Engineer: The target is a PglD N-terminal domain-containing protein from Pseudonocardiaceae.

Target sequence: MSANDEAGVAPILLLGTGDRAKAALAAVRKRPYTWIPVGFLDDDPAMHGKDVDGVPVLGAIDLVYELPDAGLVACDPGLRDRVLLPEERWVTP

Starting antibody Fv, with heavy (HC) and light (LC) chains each numbered sequentially: VH: QVQLVQSGAEVKKPGASVKVSCKASGYTSTFFFINWVRQATGQGLEWMGWILLNEPNKGYAQKFQGRVTMTRNTSISTAYMELSSLRSEDTAVYYCARMVIIKRHYLLPYWGQGTTVTVSS VL: QSVLTQPPSVSAAPGQKVTISCSGSSSIFARLAVSWYQQLPGTAPKLLIYDNNKRASGIPDRFSGSKSGTSATLGITGLQTGDEADYYCGTPPPDVALAIVFGGGTKLTVL

Backbone model:
């Protein structure tokens, strides 16, 4: 269990707050021993300061560059193209 | 390099409110979490909540819901914590700290010097 | 709510080794990363260890951390009188975003 530090719970950022956001969050929460959701990112400023099912919308999608150690879930698959990040950042729940 | 400088000591009567400030400097990130943590004399650390300096985002510990208000003034890089309906049990040193999110958890690598709040009749 | 249990105090002589434990009440604690903070008398806490076993910048290697199952341990070797302080473990709870839970603290006395 603790023999491999890389097997610990990872912080997860979810990109997008649209129709698929709640389902993506629910998928992340099915593996609470692997992932802990810490925030949503969305380019719509009206969403900043709100939350989705207890997880805050922290700011615009470009904030992924300020949080390099978090795993990423694109709530809509096209949102992966919104940023230029290596494949290892992305998580499929 | 990151520095957090807090406002000076406060003496308050029961039922009053106190507002503690925390000015941040020495950072370049537009994404800066300030946490508030208090410590009563001879007691442990008690997490109160967080606020972002550059976005309208904050979260409060359940114990303080309804009594704590965290605000900010982004133009002067300053966060505030206001605690209302003070009682003697609120006598404590109040710290601000920057939270950093890494790989598998959150940590507080930068702390302010602390602000002593004394609540006495 | 998650609870982190530490012994209230430990003591040892200068030059000796001491360990301070931090135990989580929930099985998920085995998967959560632990940080350790030193608080010298009259000062703000200072980060010592993060991610279970990594030293913060400027922390000497006589401070170490480890974790096995639901128990984390801070180790201090070559004890000095200046190590006399309160020590706290901390961890993110799994059910509240962006929160930190602290242990109750351990007072280290160097005799």
């Amino acid at each position: 269990m603790s023999a491999n530090d890389e097997a610990g719970v990872a912080p997860i950022l979810l990109l997008g707050t649209g129709d698929r956001a709640k389902a993506a969050l629910a998928a992340v929460r099915k593996r609470p021993y692997t992932w802990i959701p810490v925030g949503f990112l969305d380019d719509d400023p009206a969403m900043h300061g709100k939350d989705v099912d207890g997880v805050p919308v922290l700011g615009a999608i470009d904030l992924v560059y300020e949080l390099p150690d978090a795993g990423l879930v694109a709530c809509d698959p096209g949102l992966r193209d919104r940023v230029l990040l290596p494949e290892e950042r992305w998580v499929t729940p | 390099q990151v520095q957090l400088v807090q406002s000076g000591a406060e003496v308050k009567k029961p039922g009053a409110s106190v507002k503690v400030s925390c000015k941040a400097s020495g950072y370049t990130s537009t994404f800066f979490f300030i946490n508030w943590v208090r410590q009563a004399t001879g007691q442990g650390l008690e997490w109160m909540g967080w606020i972002l300096l550059n976005e309208p985002n904050k979260g409060y510990a359940q114990k303080f819901q309804g009594r704590v208000t965290m605000t900010r003034n982004t133009s002067i890089s300053t966060a505030y914590m206001e605690l209302s309906s003070l009682r003697s049990e609120d006598t404590a040193v109040y710290y601000c700290a920057r939270m950093v999110i890494i790989k598998r958890h959150y940590l507080l690598p930068y702390w302010g010097q602390g602000t002593t709040v004394t609540v006495s009749s | 709510q998650s609870v982190l249990t530490q012994p209230p105090s430990v003591s040892a002589a200068p030059g000796q080794k001491v360990t301070i434990s931090c135990s989580g009440s929930s099985s998920i604690f085995a998967r959560l990363a632990v940080s350790w903070y030193q608080q010298l008398p009259g000062t703000a806490p200072k980060l010592l260890i993060y991610d279970n076993n990594k030293r913060a910048s400027g922390i000497p290697d006589r401070f170490s951390g480890s974790k096995s199952g639901t128990s984390a341990t801070l180790g201090i070797t070559g004890l000095q009188t200046g190590d006399e302080a309160d020590y706290y473990c901390g961890t993110p709870p799994p059910d509240v975003a962006l929160a930190i839970v602290f242990g109750g603290g351990t007072k280290l006395t160097v005799l």

Analyst: Every structure and binding effect discussed here is a computational prediction, not a measurement.

Engineer: Imagine a variant that differs from the start only by HC L52->I. How would its affinity compare?

Analyst: Its predicted affinity is far lower, so the start remains the current lead. HC L52, in CDR-H2, only grazes target L58, and the isoleucine variant cannot be placed reliably on the target. Branching closer to the backbone may disturb the loop, but so faint a contact does not explain the loss.

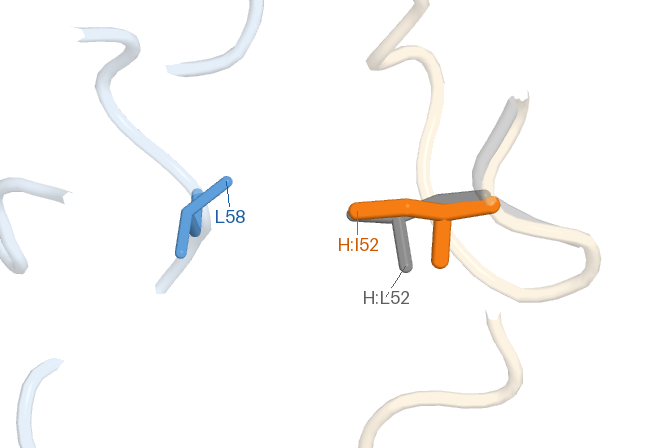
HC L52->I is overlaid on the earlier pose near target L58, with the old side chain gray, the new one orange and target residues blue. Throughout, dashed lines are the polar contacts of just the one model drawn; a bond that most other predictions lack is treated as absent in the text.

Engineer: Should LC R31->S be considered an upgrade or a downgrade?

Analyst: A large predicted downgrade. LC R31, in CDR-L1, lies against target Y33, hydrogen-bonds to that residue's backbone, and forms a backbone-to-backbone bond with target V9. Serine yields no dependable pose. It is probably too short to replace arginine's reach along the tyrosine.

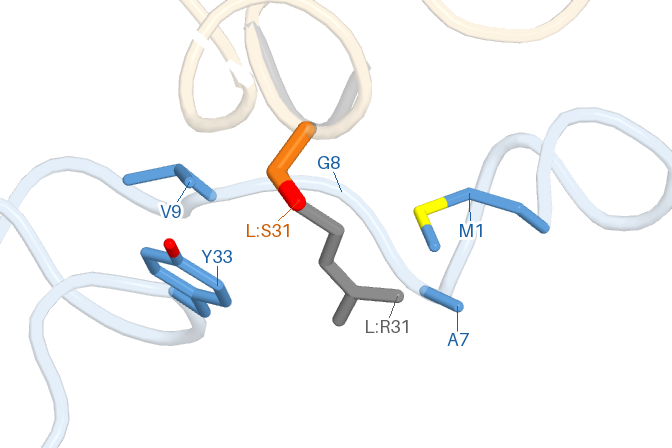
LC R31->S is overlaid on the earlier pose near target G8, V9 and Y33.

Engineer: Is the LC R31->V variant worse at binding than the current lead, or better?

Analyst: Far worse, as modelled, and again its placement is uncertain. Valine offers a hydrophobic surface, but it is also short, which suggests that hydrophobicity alone cannot stand in for arginine beside target Y33.

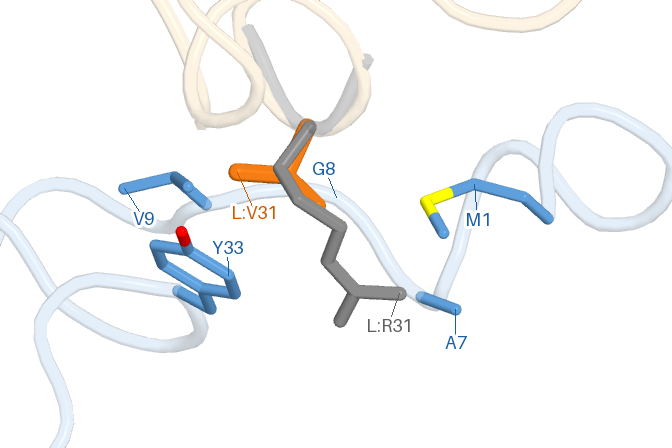
LC R31->V is overlaid on the earlier pose near target G8, V9 and Y33.

Engineer: Would you expect LC P94->W to help the binder engage the target?

Analyst: No, it is expected to hinder engagement greatly. LC P94, in CDR-L3, just brushes target I36, and the variant has no trustworthy bound arrangement. The loop may need proline's rigidity, or there may be no room for tryptophan.

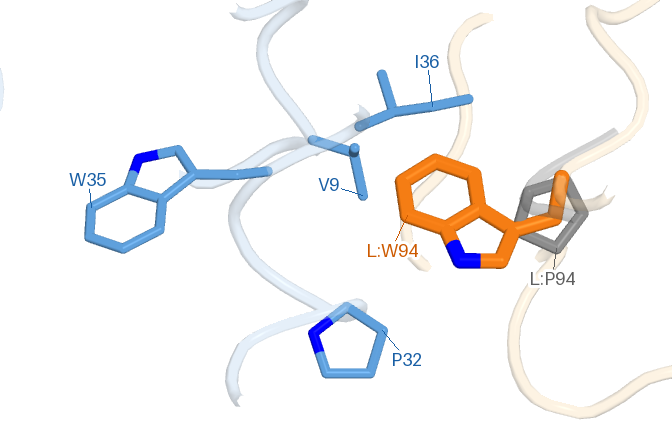
LC P94->W is overlaid on the earlier pose near target V9, P32, W35 and I36.

Engineer: Tell me whether HC H105->G leaves binding better or worse.

Analyst: Far better in the prediction, and this variant becomes the current lead. HC H105, in CDR-H3, has no lasting contact with the target, whereas glycine forms a backbone-to-backbone hydrogen bond with target V9. Being flexible and lacking a side chain, glycine plausibly lets the two backbones approach.

The surroundings adjust too. LC R31 moves its backbone bond from target V9 to G8, LC A30 bonds to target N4, and HC L52 settles against target L58. HC R104 loses its packing with target V9, as does HC Y106 with target V38.

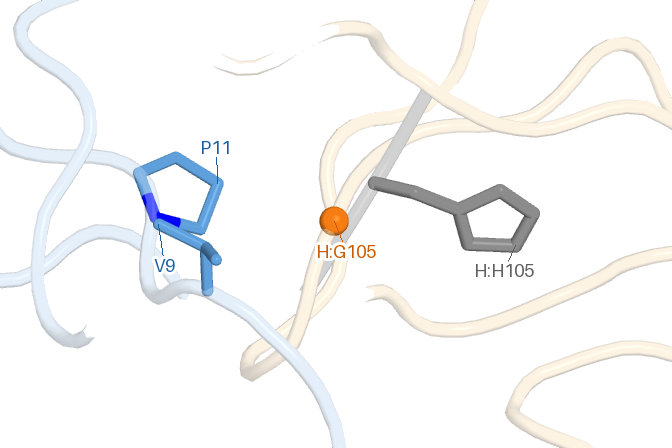
HC H105->G is shown with target V9 and P11.

Engineer: Would LC N53->Y be a gain or a loss?

Analyst: A predicted loss. In the current lead, LC N53 of CDR-L2 rests against target D5 and hydrogen-bonds to it, while tyrosine makes no consistent target contact. A compact amide seems to suit this aspartate better than a bulky ring.

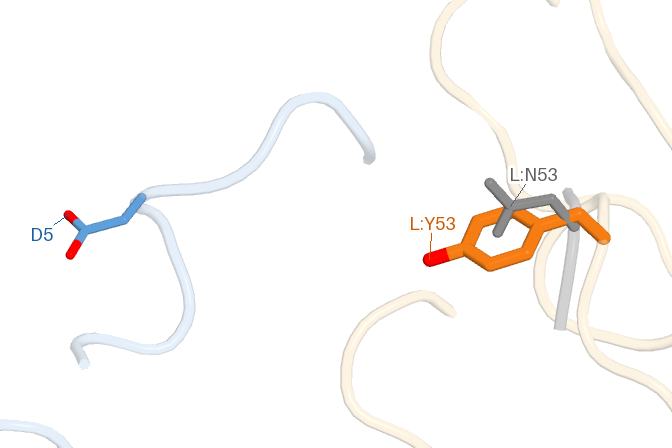
LC N53->Y is shown with target D5.

Engineer: Suppose the only change to the current lead is LC I28->L. How does affinity compare?

Analyst: Computed affinity is roughly unchanged, so isoleucine stays. Both side chains lean on target Y33 from CDR-L1, and that contact apparently tolerates either hydrophobic shape.

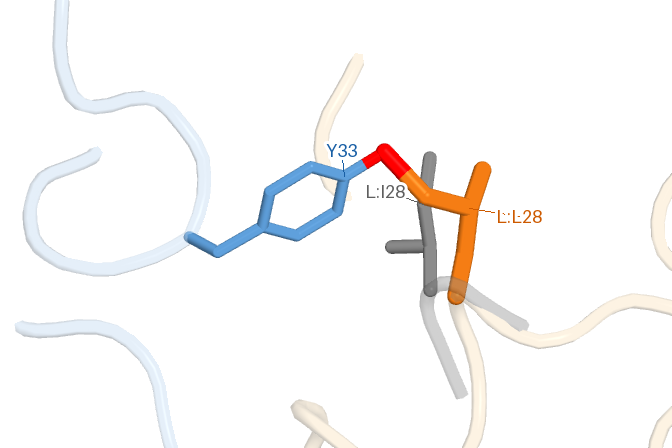
LC I28->L is shown with target Y33.

Engineer: Does LC N53->I count as an upgrade, a downgrade or a lateral move?

Analyst: A predicted downgrade. Isoleucine's side chain cannot hydrogen-bond, and the contact with target D5 disappears. HC R104 also loses contacts with target D5 and E6, and LC A30 with target N4. New contacts at target P32, Y33 and V38 apparently do not compensate. Both replacements at LC N53 point to the value of its pairing with the aspartate.

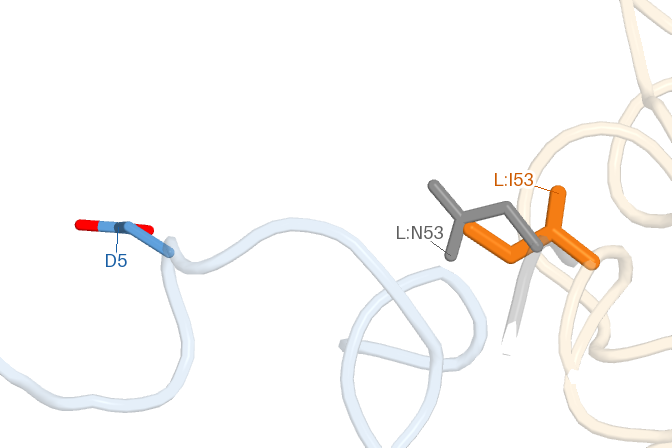
LC N53->I is shown with target D5.

Engineer: On the current lead, is LC R31->V worse or better at binding?

Analyst: Worse, by prediction, though less severely than on the starting design. Valine touches target V9 and Y33, and its backbone bonds to target V9 instead of G8. Contacts appear at target A7 and V38, but HC R104 and LC N52 lose their bonds to the backbone of target D5, and LC A30 loses target N4. The short side chain may seat the loop differently, at its neighbours' expense.

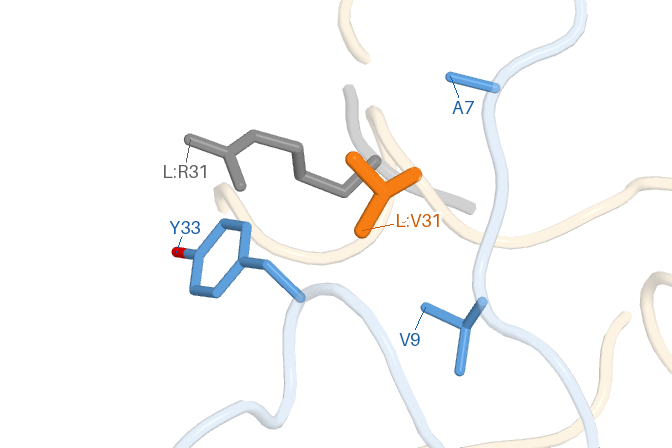
LC R31->V is shown with target A7, V9 and Y33.

Engineer: Would you expect LC A30->G to help engagement?

Analyst: No, it is predicted to hinder it badly. LC A30, in CDR-L1, bonds through its backbone to target N4, while glycine holds no stable contact. HC R104 and LC N52 also lose bonds to target D5, despite added packing at target V9, P32 and V38. Glycine has the same backbone bonding groups, so extra flexibility is a plausible cause.

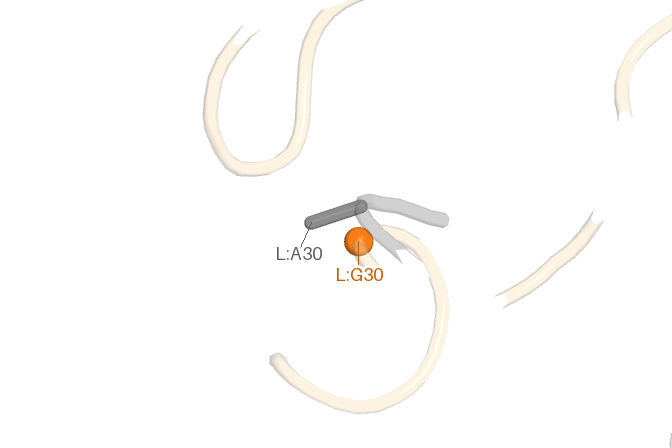
LC A30->G is shown with no target residue close enough to draw.

Engineer: Tell me how HC N57->A leaves binding, better or worse.

Analyst: Better, as computed, and it joins HC G105 in the current lead. This CDR-H2 position gives up a hydrogen bond to the backbone of target V57 but still meets target L58. HC E55 gains packing with target L63, HC Y106 regains target V38, and HC R104 bonds to the backbone of target A7, while LC A30 and LC N52 lose hydrogen bonds. A small nonpolar residue may let the binder sit more snugly on this hydrophobic surface.

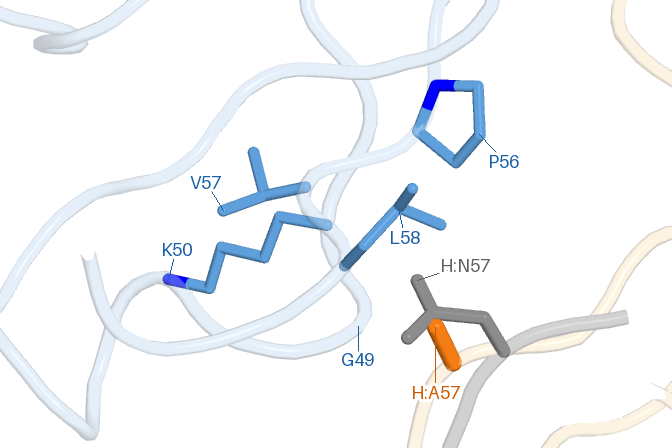
HC N57->A is shown with target P56, V57 and L58.

Engineer: Is LC P93->D a gain or a loss?

Analyst: A predicted gain, and it is carried into the current lead. Proline and aspartate alike only skim target I36 from CDR-L3. Elsewhere, HC R104 loses a bond to the backbone of target E6, and LC I28 loses contact with target P32. These contacts do not explain the improvement.

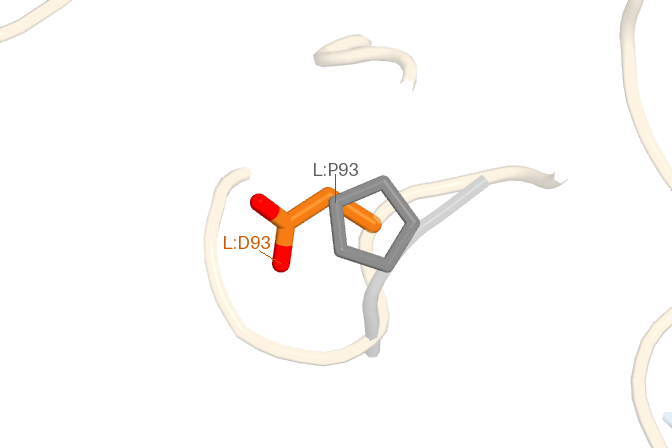
LC P93->D is shown with no target residue close enough to draw.

Engineer: Picture the current lead with just HC I101->H. What happens to affinity?

Analyst: Predicted affinity is lower. HC I101, in CDR-H3, spans target P11 and L67, but histidine keeps only the leucine contact. LC A97 also takes over from HC Y106 against target V38. A flat, more polar ring probably fits this nonpolar patch less well than isoleucine.

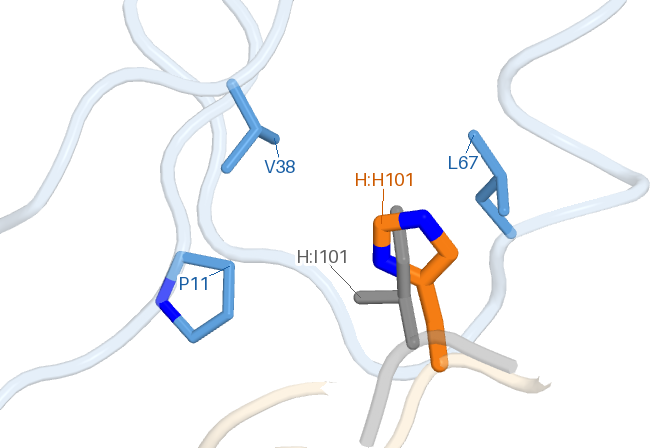
HC I101->H is shown with target P11, V38 and L67.

Engineer: Should we regard HC F31->L as a step up or down?

Analyst: Essentially a lateral move in the prediction, so phenylalanine stays. From CDR-H1, HC F31 contacts target L58, L67 and the helical residues L63 and E66. Leucine keeps all but target L58, and HC R104 loses its bond to target A7. A sizeable hydrophobic side chain seems sufficient here, even without a ring.

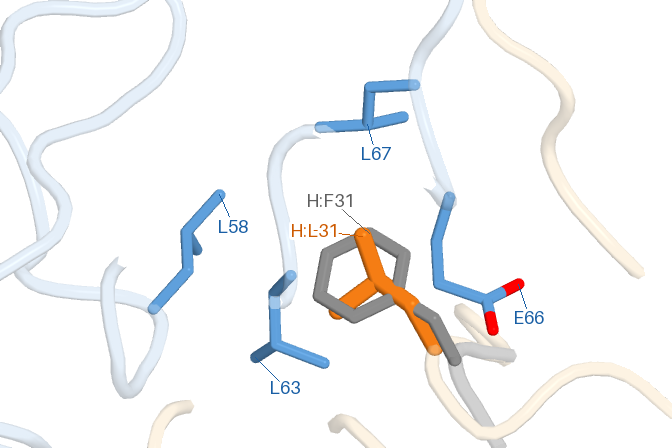
HC F31->L is shown with target L58, L63, E66 and L67.

Engineer: Is the LC R31->Y variant worse or better at binding?

Analyst: They are predicted to be comparable, and the current lead keeps arginine. Tyrosine preserves the backbone bond with target V9 and the packing against target Y33. It drops the contact with target G8 and the bond to the backbone of target Y33, while LC I28 picks up target P32. Alongside serine and valine, this suggests that size matters more here than positive charge.

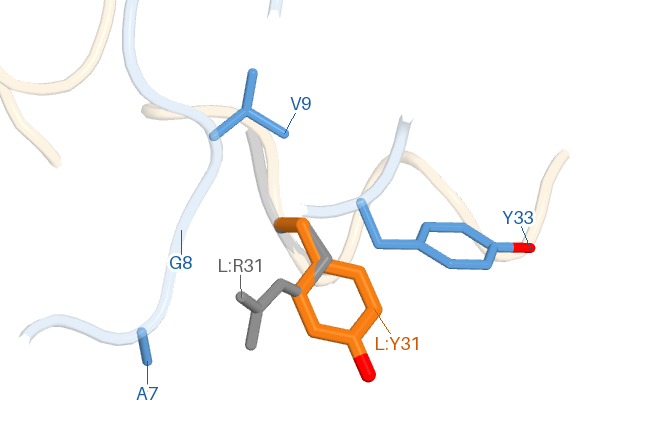
LC R31->Y is shown with target A7, G8, V9 and Y33.

Engineer: Which variant ranks best overall?

Analyst: The one combining HC H105->G, HC N57->A and LC P93->D. It is predicted to bind far better than the start, and its interface is modelled with confidence.

Its sequence: VH: QVQLVQSGAEVKKPGASVKVSCKASGYTSTFFFINWVRQATGQGLEWMGWILLNEPAKGYAQKFQGRVTMTRNTSISTAYMELSSLRSEDTAVYYCARMVIIKRGYLLPYWGQGTTVTVSS VL: QSVLTQPPSVSAAPGQKVTISCSGSSSIFARLAVSWYQQLPGTAPKLLIYDNNKRASGIPDRFSGSKSGTSATLGITGLQTGDEADYYCGTPDPDVALAIVFGGGTKLTVL

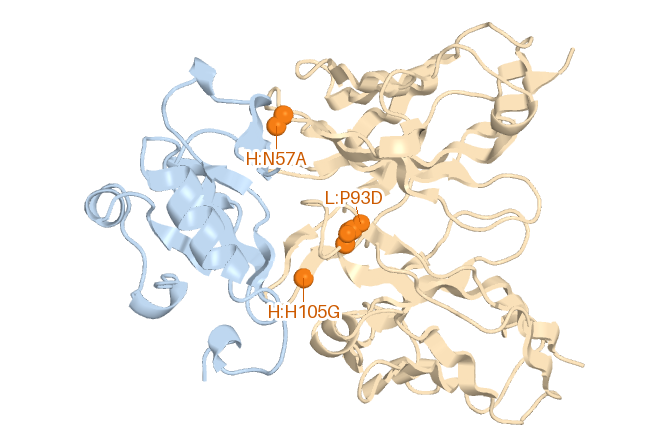
The whole final complex is shown with the target pale blue, the binder pale orange and the side chains that differ from the start as orange spheres.

Engineer: What does this target want from a binder?

Analyst: The predictions favor hydrophobic cover around target L58, L63, L67 and P11. That means phenylalanine or leucine at HC 31, leucine at HC 52, alanine at HC 57 and isoleucine at HC 101. HC F33 and W50 add packing, and HC S29 and T30 hydrogen-bond to target E66, though no variant tests them.

Near target V9 and Y33, they favor glycine at HC 105, a large arginine or tyrosine at LC 31, and isoleucine or leucine at LC 28. Aspartate is preferred to proline at LC 93 for unclear reasons. LC A30 and N53 are favored where tested, although their bonds to target N4 and D5 are not among the final design's main contacts.

The predictions argue against serine or valine at LC 31, glycine at LC 30, tyrosine or isoleucine at LC 53, tryptophan at LC 94, isoleucine at HC 52 and histidine at HC 101.